# Shaping a minibinder for a DUF952 protein

The target, a DUF952 domain-containing protein from Stappiaceae: MRRAFACHAVAGTRQGRQMTLIFKIVPKSLWQEAIGLGVFKGAPVDLQDGFIHFSAEDQVRETAAKHFAGQQELLLAAFDADSFGDKLKWETSRGGALFPHLYAPLDPTTALWVKDLPLSPDGSHDFPELAR

The starting binder, a helical design of 67 residues: QEEEDEALYEELARYMGEERVEQMLEMYMEYLERKFGGKLSEEEVREHLRQFMRRHLERYRRRAAAQ

The predicted pose of the binder on its target:
């Protein structure tokens, strides 16, 4: 019973063993500001729309090509979609696909990892490994 | 105007819950502050919020129609 508390808390980690990764592309300066504040309130488009935009694994390269082409000093941050509970909604966007939208401020320390997203010589972005 | 604003809010809250609507409005208020430098009158802010809520209601109505 003394370990029942620890087992049940740790059992939560066993129940969450399959993760759905979602990604945020963000300027380094904006992310650094968020780290300093302890909260990411949204990029300009997130504020304009009223929720934080994420991309799924099969969406994030197109997001980069459509919305970040040629931009330098970008970061790619990965999150566990299930960690947001009912604040994260998969909603139809233009084009009909479901995109992950967060209806809450984002705690930047909940990122599973944050990596550079550099430009390649051809002007596209060089993505790190997305899984794991 | 106040009656319309309340009706828009209530309908949007029926789709997504009051907590999410309040979060969306807070983010959009921040957007307006950054874009206009705090120079909008109260009436102008209300008009922006009204149009913002109408846009989101249209999204939810289209989703409901599409099933």
């Amino acid at each position: 019973m003394r370990r029942a508390f620890a087992c049940h808390a740790v059992a939560g980690t066993r129940q969450g063993r399959q993760m759905t990764l979602i990604f945020k592309i963000v300027p380094k300066s904006l992310w650094q500001e968020a780290i300093g504040l302890g909260v990411f309130k949204g990029a300009p488009v997130d504020l304009q729309d009223g929720f934080i935009h994420f991309s799924a694994e099969d969406q994030v390269r197109e997001t980069a090509a459509k919305h970040f082409a040629g931009q330098q000093e970008l970061l790619l941050a990965a999150f566990d979609a299930d960690s947001f509970g009912d604040k994260l909604k998969w909603e139809t966007s233009r084009g009909g696909a479901l995109f992950p939208h967060l209806y809450a401020p984002l705690d930047p320390t909940t990122a599973l990892w944050v990596k550079d997203l550099p430009l390649s010589p051809d002007g596209s972005h060089d993505f790190p490994e997305l899984a794991r | 105007q106040e009656e319309e604003d309340e009706a828009l809010y209530e309908e949007l809250a029926r789709y997504m819950g009051e907590e999410r609507v309040e979060q969306m409005l807070e983010m959009y208020m921040e957007y307006l502050e950054r874009k206009f430098g705090g120079k909008l009158s109260e009436e102008e802010v209300r008009e922006h919020l009204r149009q913002f809520m109408r846009r989101h209601l249209e999204r939810y109505r289209r989703r409901a129609a599409a099933q």

The site includes a helical stretch of the target bearing D46, L47, Q48 and D49, the loop residues G50, F51, D86, K87, Y103 and A104, and the strand residues K89, E91 and T92. The binder's second helix supplies most contacts, running from target K87 and Y103 to L47 and Q48. Its third helix meets target D49, F51, E91 and T92, while its first reaches Y103 through binder M16.

All structures and outcomes here are computed, not measured. Each variant is built from and compared with the reference, the best design so far, which is initially the starting binder.

## 1. What does Y28L do?

Y28L ranks worse. Binder Y28, on the second helix, rests against target Q48. The variant cannot be placed reliably on the target, so its contacts are unknown, but leucine may lack the reach and flat face that tyrosine offers.

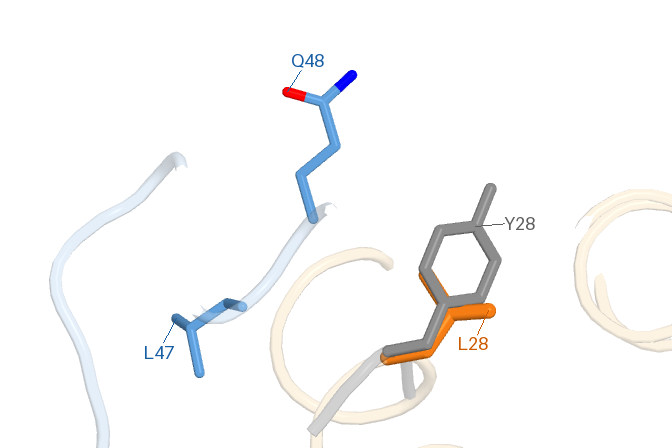
Y28L overlaid on the reference pose near target L47 and Q48, with the old side chain gray, the new one orange and target residues blue. Dashes in these pictures mark polar contacts in a single prediction; a bond that most other predictions lack is treated as absent in the text.

## 2. How does F52L fare?

F52L also ranks worse, and the starting binder stays the reference. Binder F52, on the third helix, lies against target D49. Leucine keeps the position hydrophobic but removes the ring. That may cost the contact, although the new pose is too uncertain to tell.

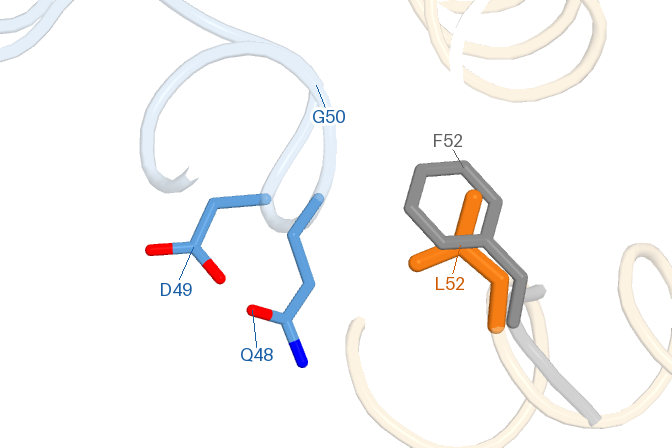
F52L superimposed on the reference pose beside target Q48, D49 and G50.

## 3. What follows from Q23N?

With Q23N the design ranks better and becomes the reference. Binder Q23, on the second helix, touches target Y103 and A104. Asparagine keeps both contacts and adds a hydrogen bond to the Y103 backbone, while binder E19 settles against target K87. Shortening the side chain by one carbon plausibly puts the amide in a better place to meet the loop.

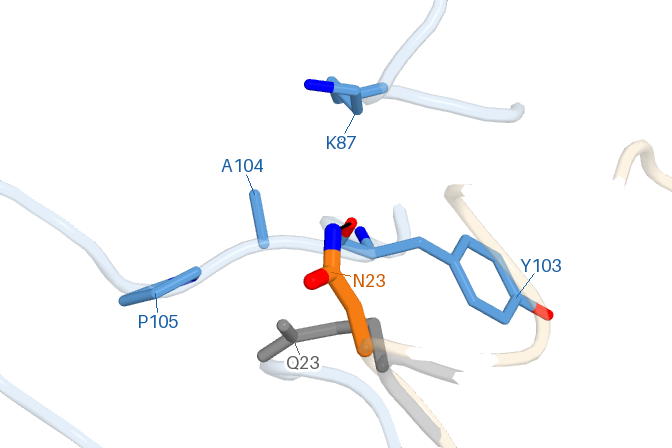
Q23N with target K87, Y103, A104 and P105.

## 4. Where does R20W+F52N rank?

R20W+F52N ranks worse and is dropped. Binder R20, on the second helix, contacts target K89 and Y103 and hydrogen-bonds to the D86 backbone. Tryptophan keeps Y103 but bonds to the backbone of target G50 instead. Binder N52 gives up target D49 and only grazes Q48.

Elsewhere, target Y103 loses its bond with binder N23 and its contact with binder M24, and binder E19 no longer nestles against target K87. These losses may matter, but neither change can be blamed alone.

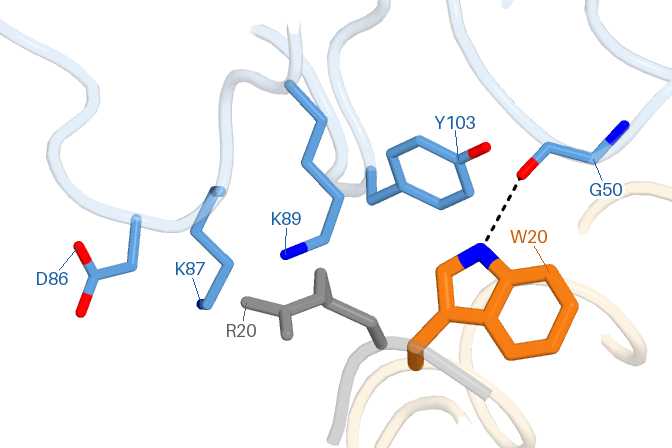
R20W among target G50, D86, K87, K89 and Y103.

## 5. What happens with M24F?

M24F ranks far worse. Binder M24, on the second helix, fits against target G50 and Y103. The variant has no dependable pose, but a rigid ring may be too bulky for a space that flexible methionine can follow. M24 stays.

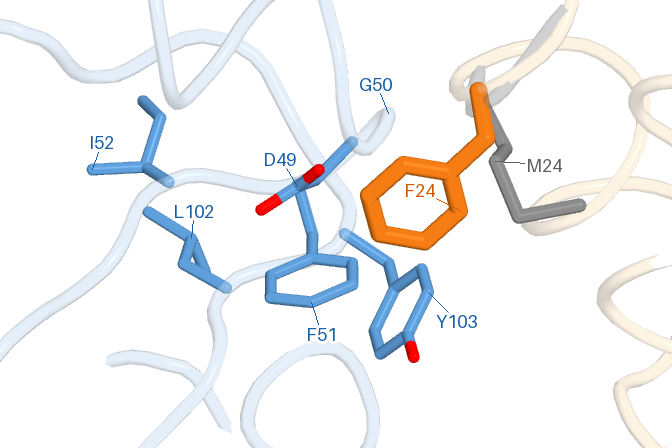
M24F laid over the reference pose near target G50, F51 and Y103.

## 6. How does H56N compare?

The ranking is far worse with H56N, so the reference stands. Binder H56, on the third helix, hydrogen-bonds to the backbone of target D49 and leans on F51. Asparagine can also donate a hydrogen bond but may be too short here, an idea the uncertain pose cannot confirm.

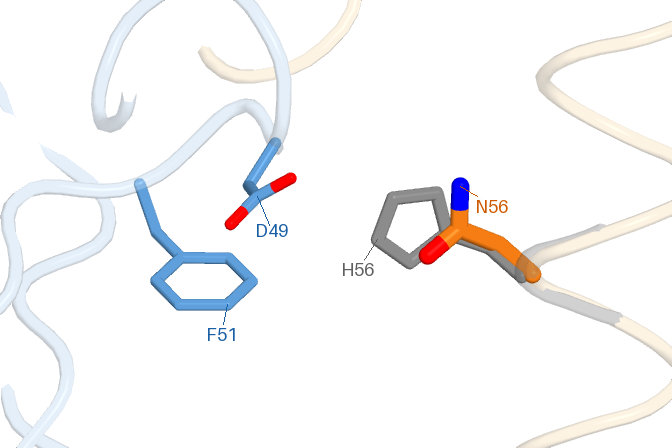
H56N overlaid on the reference pose beside target D49 and F51.

## 7. What does A7R+F52K do?

A7R+F52K ranks better, and both changes carry forward. Binder position 7, on the first helix, has no lasting target contact before or after. K52 replaces the ring's contact with target D49 by a hydrogen bond to the Q48 backbone. Binder R20 gains a salt bridge to target E91 and loses its D86 bond, while binder M16 and E19 lose their packing against target Y103 and K87, respectively.

Lysine seems suited to a backbone carbonyl beside an acidic residue, but its contribution cannot be separated from that of A7R.

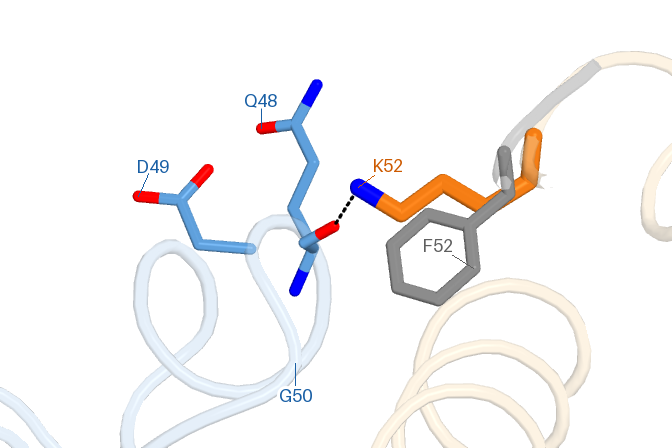
F52K beside target Q48, D49 and G50.

## 8. How does Y28I fare?

Y28I ranks far worse, so tyrosine remains. No trustworthy pose shows what replaces binder Y28's contact with target Q48. Both leucine and isoleucine fall short here, suggesting that hydrophobicity alone cannot substitute for tyrosine's ring or hydroxyl.

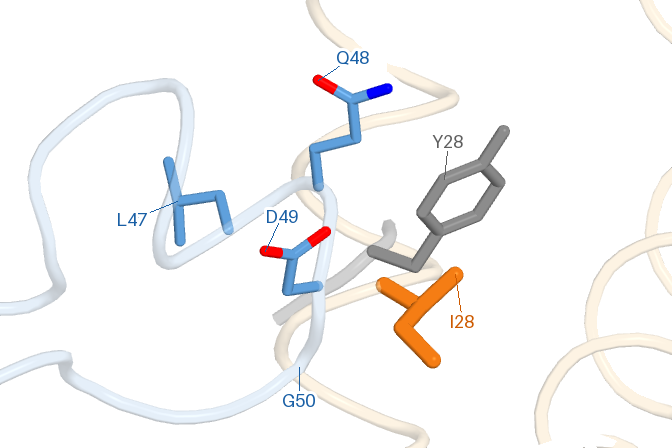
Y28I with target L47, Q48, D49 and G50.

## 9. What comes of N23D+Y31R?

N23D+Y31R ranks far worse and is set aside. In this reference, binder N23 touches target Y103 and bonds to the G50 backbone, while binder Y31, further along the second helix, covers target L47 and Q48. Aspartate removes a hydrogen-bond donor, and arginine brings charge beside a hydrophobic leucine. Either could hurt, and the variant's placement is unresolved.

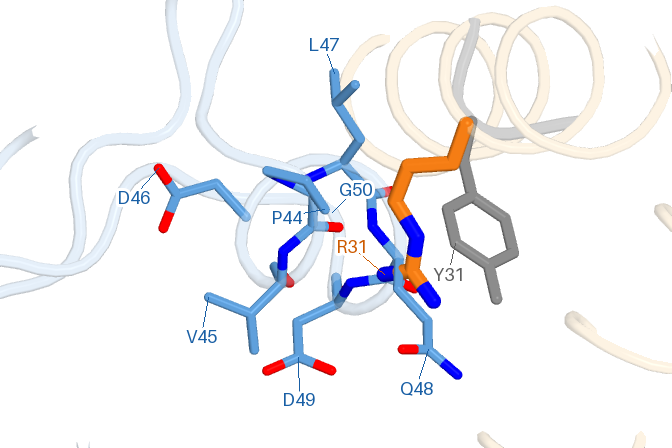
Y31R superimposed on the reference pose near target P44, L47 and Q48.

## 10. Where does M27V+Y31S rank?

Together, M27V+Y31S rank far worse, and neither is kept. Binder M27 sits mid-interface on the second helix, against target D46, L47, G50 and F51, and shares L47 with binder Y31. No reliable pose emerges, but shortening both side chains probably leaves this patch poorly covered.

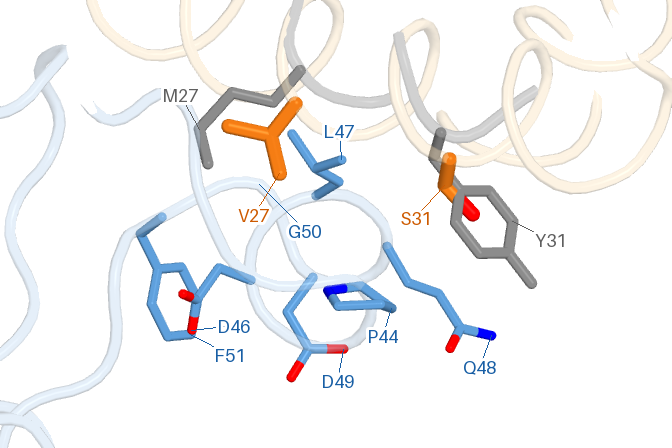
M27V+Y31S laid over the reference pose near target D46, L47, Q48, G50 and F51.

## 11. What happens with M27F+E30M?

M27F+E30M ranks far worse, leaving the reference unchanged. Binder F27 keeps target L47, G50 and F51, loses D46, and reaches target I52, A104 and P105. A helical turn away, binder M30 touches target L47 as glutamate does, while binder R34 loses that contact. The contacts do not readily explain so large a drop: touching more of the target need not mean fitting it better.

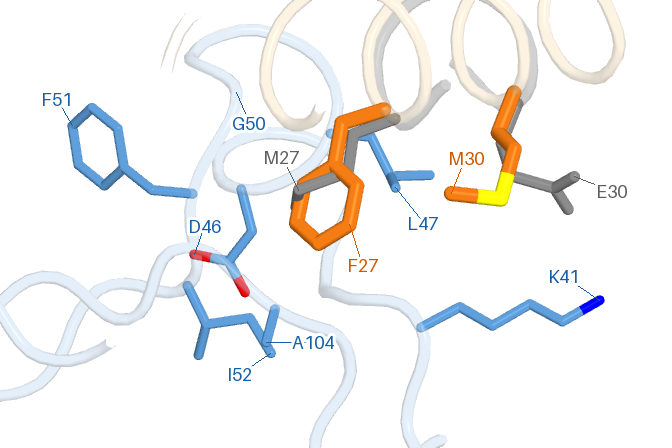
M27F+E30M among target D46, L47, G50, F51, I52 and A104.

## 12. How does M27F+K52L compare?

M27F+K52L likewise ranks far worse and is discarded. Leucine's side chain cannot make binder K52's hydrogen bond to target Q48, and phenylalanine may disturb the fit around target L47 and F51. The pose is uncertain, and although both M27F variants fare badly, neither isolates that change.

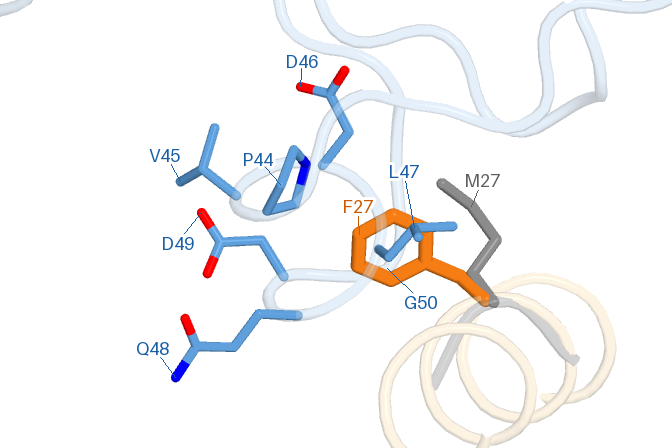
M27F overlaid on the reference pose near target D46, L47 and G50.

## 13. What does H56K do?

H56K ranks better and joins the reference. By this stage binder H56 only brushes target D49, and lysine makes similarly faint contact with target F51, so the contacts leave the gain unexplained. A long, positive side chain may suit the region near acidic target D49 and E91, which would also fit the poor showing of short, neutral asparagine.

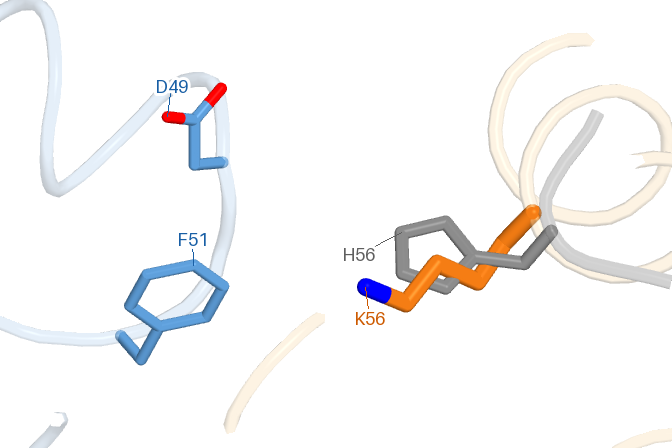
H56K beside target D49 and F51.

## 14. What follows from K52H?

With K52H the design ranks worse, so lysine stays. Binder K52 hydrogen-bonds to the backbone of target Q48, whereas histidine scarcely reaches that residue. New bonds from binder Y31 to target Q48 and from binder K56 to the target's D49 backbone apparently do not compensate. This supports a role for lysine's length and charge.

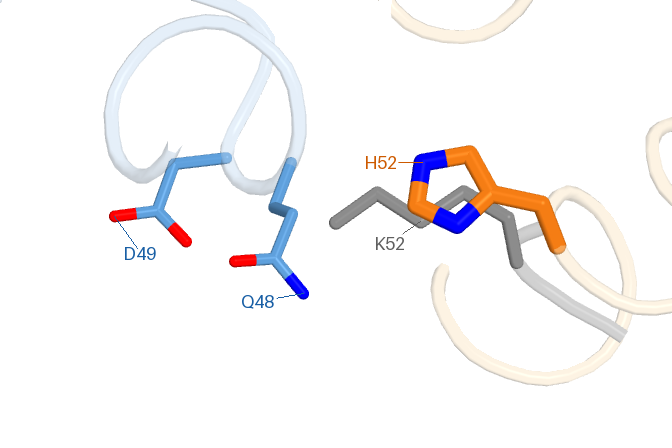
K52H next to target Q48 and D49.

## 15. How does M27L fare?

M27L ranks far worse and is not kept. Leucine retains methionine's contacts with target L47, G50 and F51 but misses D46. Binder N23 loses its bond to target G50, binder R20 comes near the like charge of target K89, and the binder's internal salt bridge between R34 and E33 disappears. Methionine's slender, unbranched chain may be what fits here, consistent with the valine and phenylalanine variants.

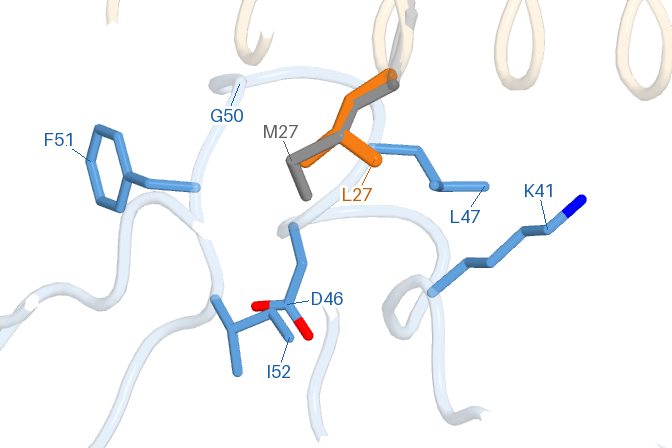
M27L among target D46, L47, G50 and F51.

## 16. Where does Y31S rank on its own?

Alone, Y31S ranks far worse, and tyrosine is retained. Serine is probably too small to replace the ring against target L47 and Q48, though the variant cannot be positioned with confidence. This change is therefore damaging even without M27V.

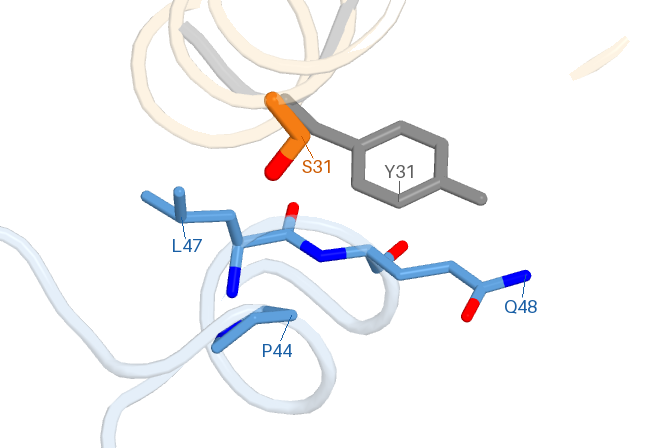
Y31S superimposed on the reference pose beside target P44, L47 and Q48.

## 17. What happens with R20L?

R20L ranks better and gives a new reference. Leucine forfeits arginine's salt bridge to target E91 but keeps K89 and Y103 and adds K87. Binder M16 and M24 regain contact with target Y103, and binder N23 shifts its hydrogen bond from the target's G50 backbone to that of Y103. A compact, uncharged side chain probably sits more comfortably beside the target's lysines, without the bulk of the tryptophan tried earlier.

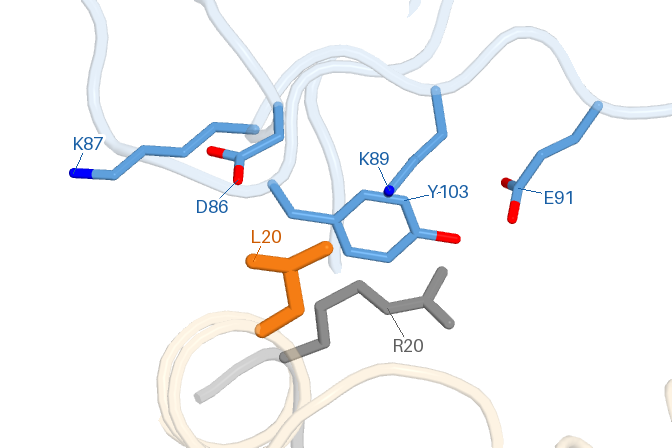
R20L with target D86, K87, K89, E91 and Y103.

## 18. How does N23L compare?

N23L ranks worse, so asparagine stays. Leucine still touches target Y103 and adds K87, but its side chain cannot hydrogen-bond to the Y103 backbone. Binder position 23 appears to benefit more from that polar link than from extra hydrophobic contact.

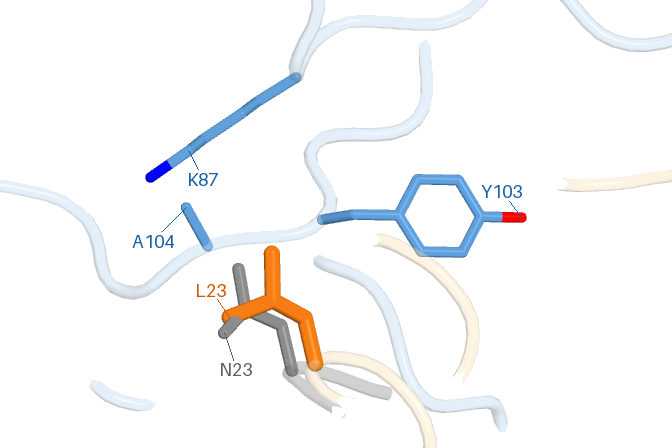
N23L near target K87, Y103 and A104.

## What does this target want from a binder?

The best design comes from variant 17, carries A7R+R20L+Q23N+F52K+H56K and ranks far better than the start, with a confidently predicted interface.

Its sequence: QEEEDERLYEELARYMGEELVENMLEMYMEYLERKFGGKLSEEEVREHLRQKMRRKLERYRRRAAAQ

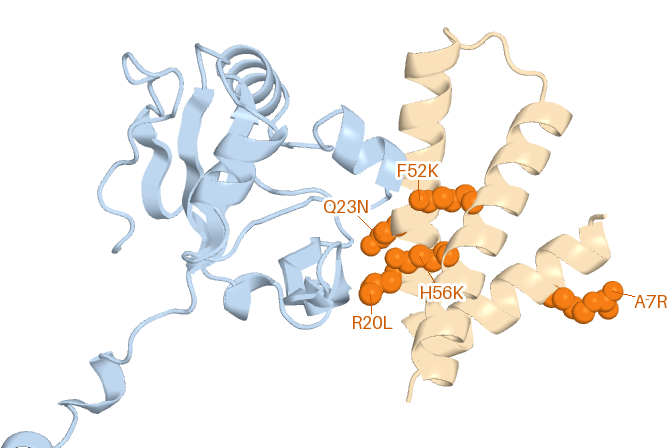
The whole final complex, with the target pale blue, the binder pale orange and side chains that differ from the start as orange spheres.

The predictions favor a second helix that covers two patches. Around target L47, Q48 and F51, they favor flexible methionine at binder position 27 and tyrosines at 28 and 31. Around target Y103, they favor compact, hydrophobic leucine at binder position 20, a short hydrogen-bonding amide at 23 and methionine at 24. Binder M16 also touches that tyrosine, and binder E19 forms a salt bridge with target K87.

On the third helix, the predictions favor long, positive lysines. In the final model, binder K52 hydrogen-bonds to the backbones of target Q48 and D49, and binder K56 to target Y103. The value of R7, away from the interface, remains untested alone.

The changes to avoid, as modelled, are smaller nonaromatic residues at binder positions 28 and 31, phenylalanine at 24, branching or possibly a ring at 27, leucine at 23 or 52, histidine at 52 and asparagine at 56. Shape and well-placed polar groups appear to matter more than added hydrophobic bulk.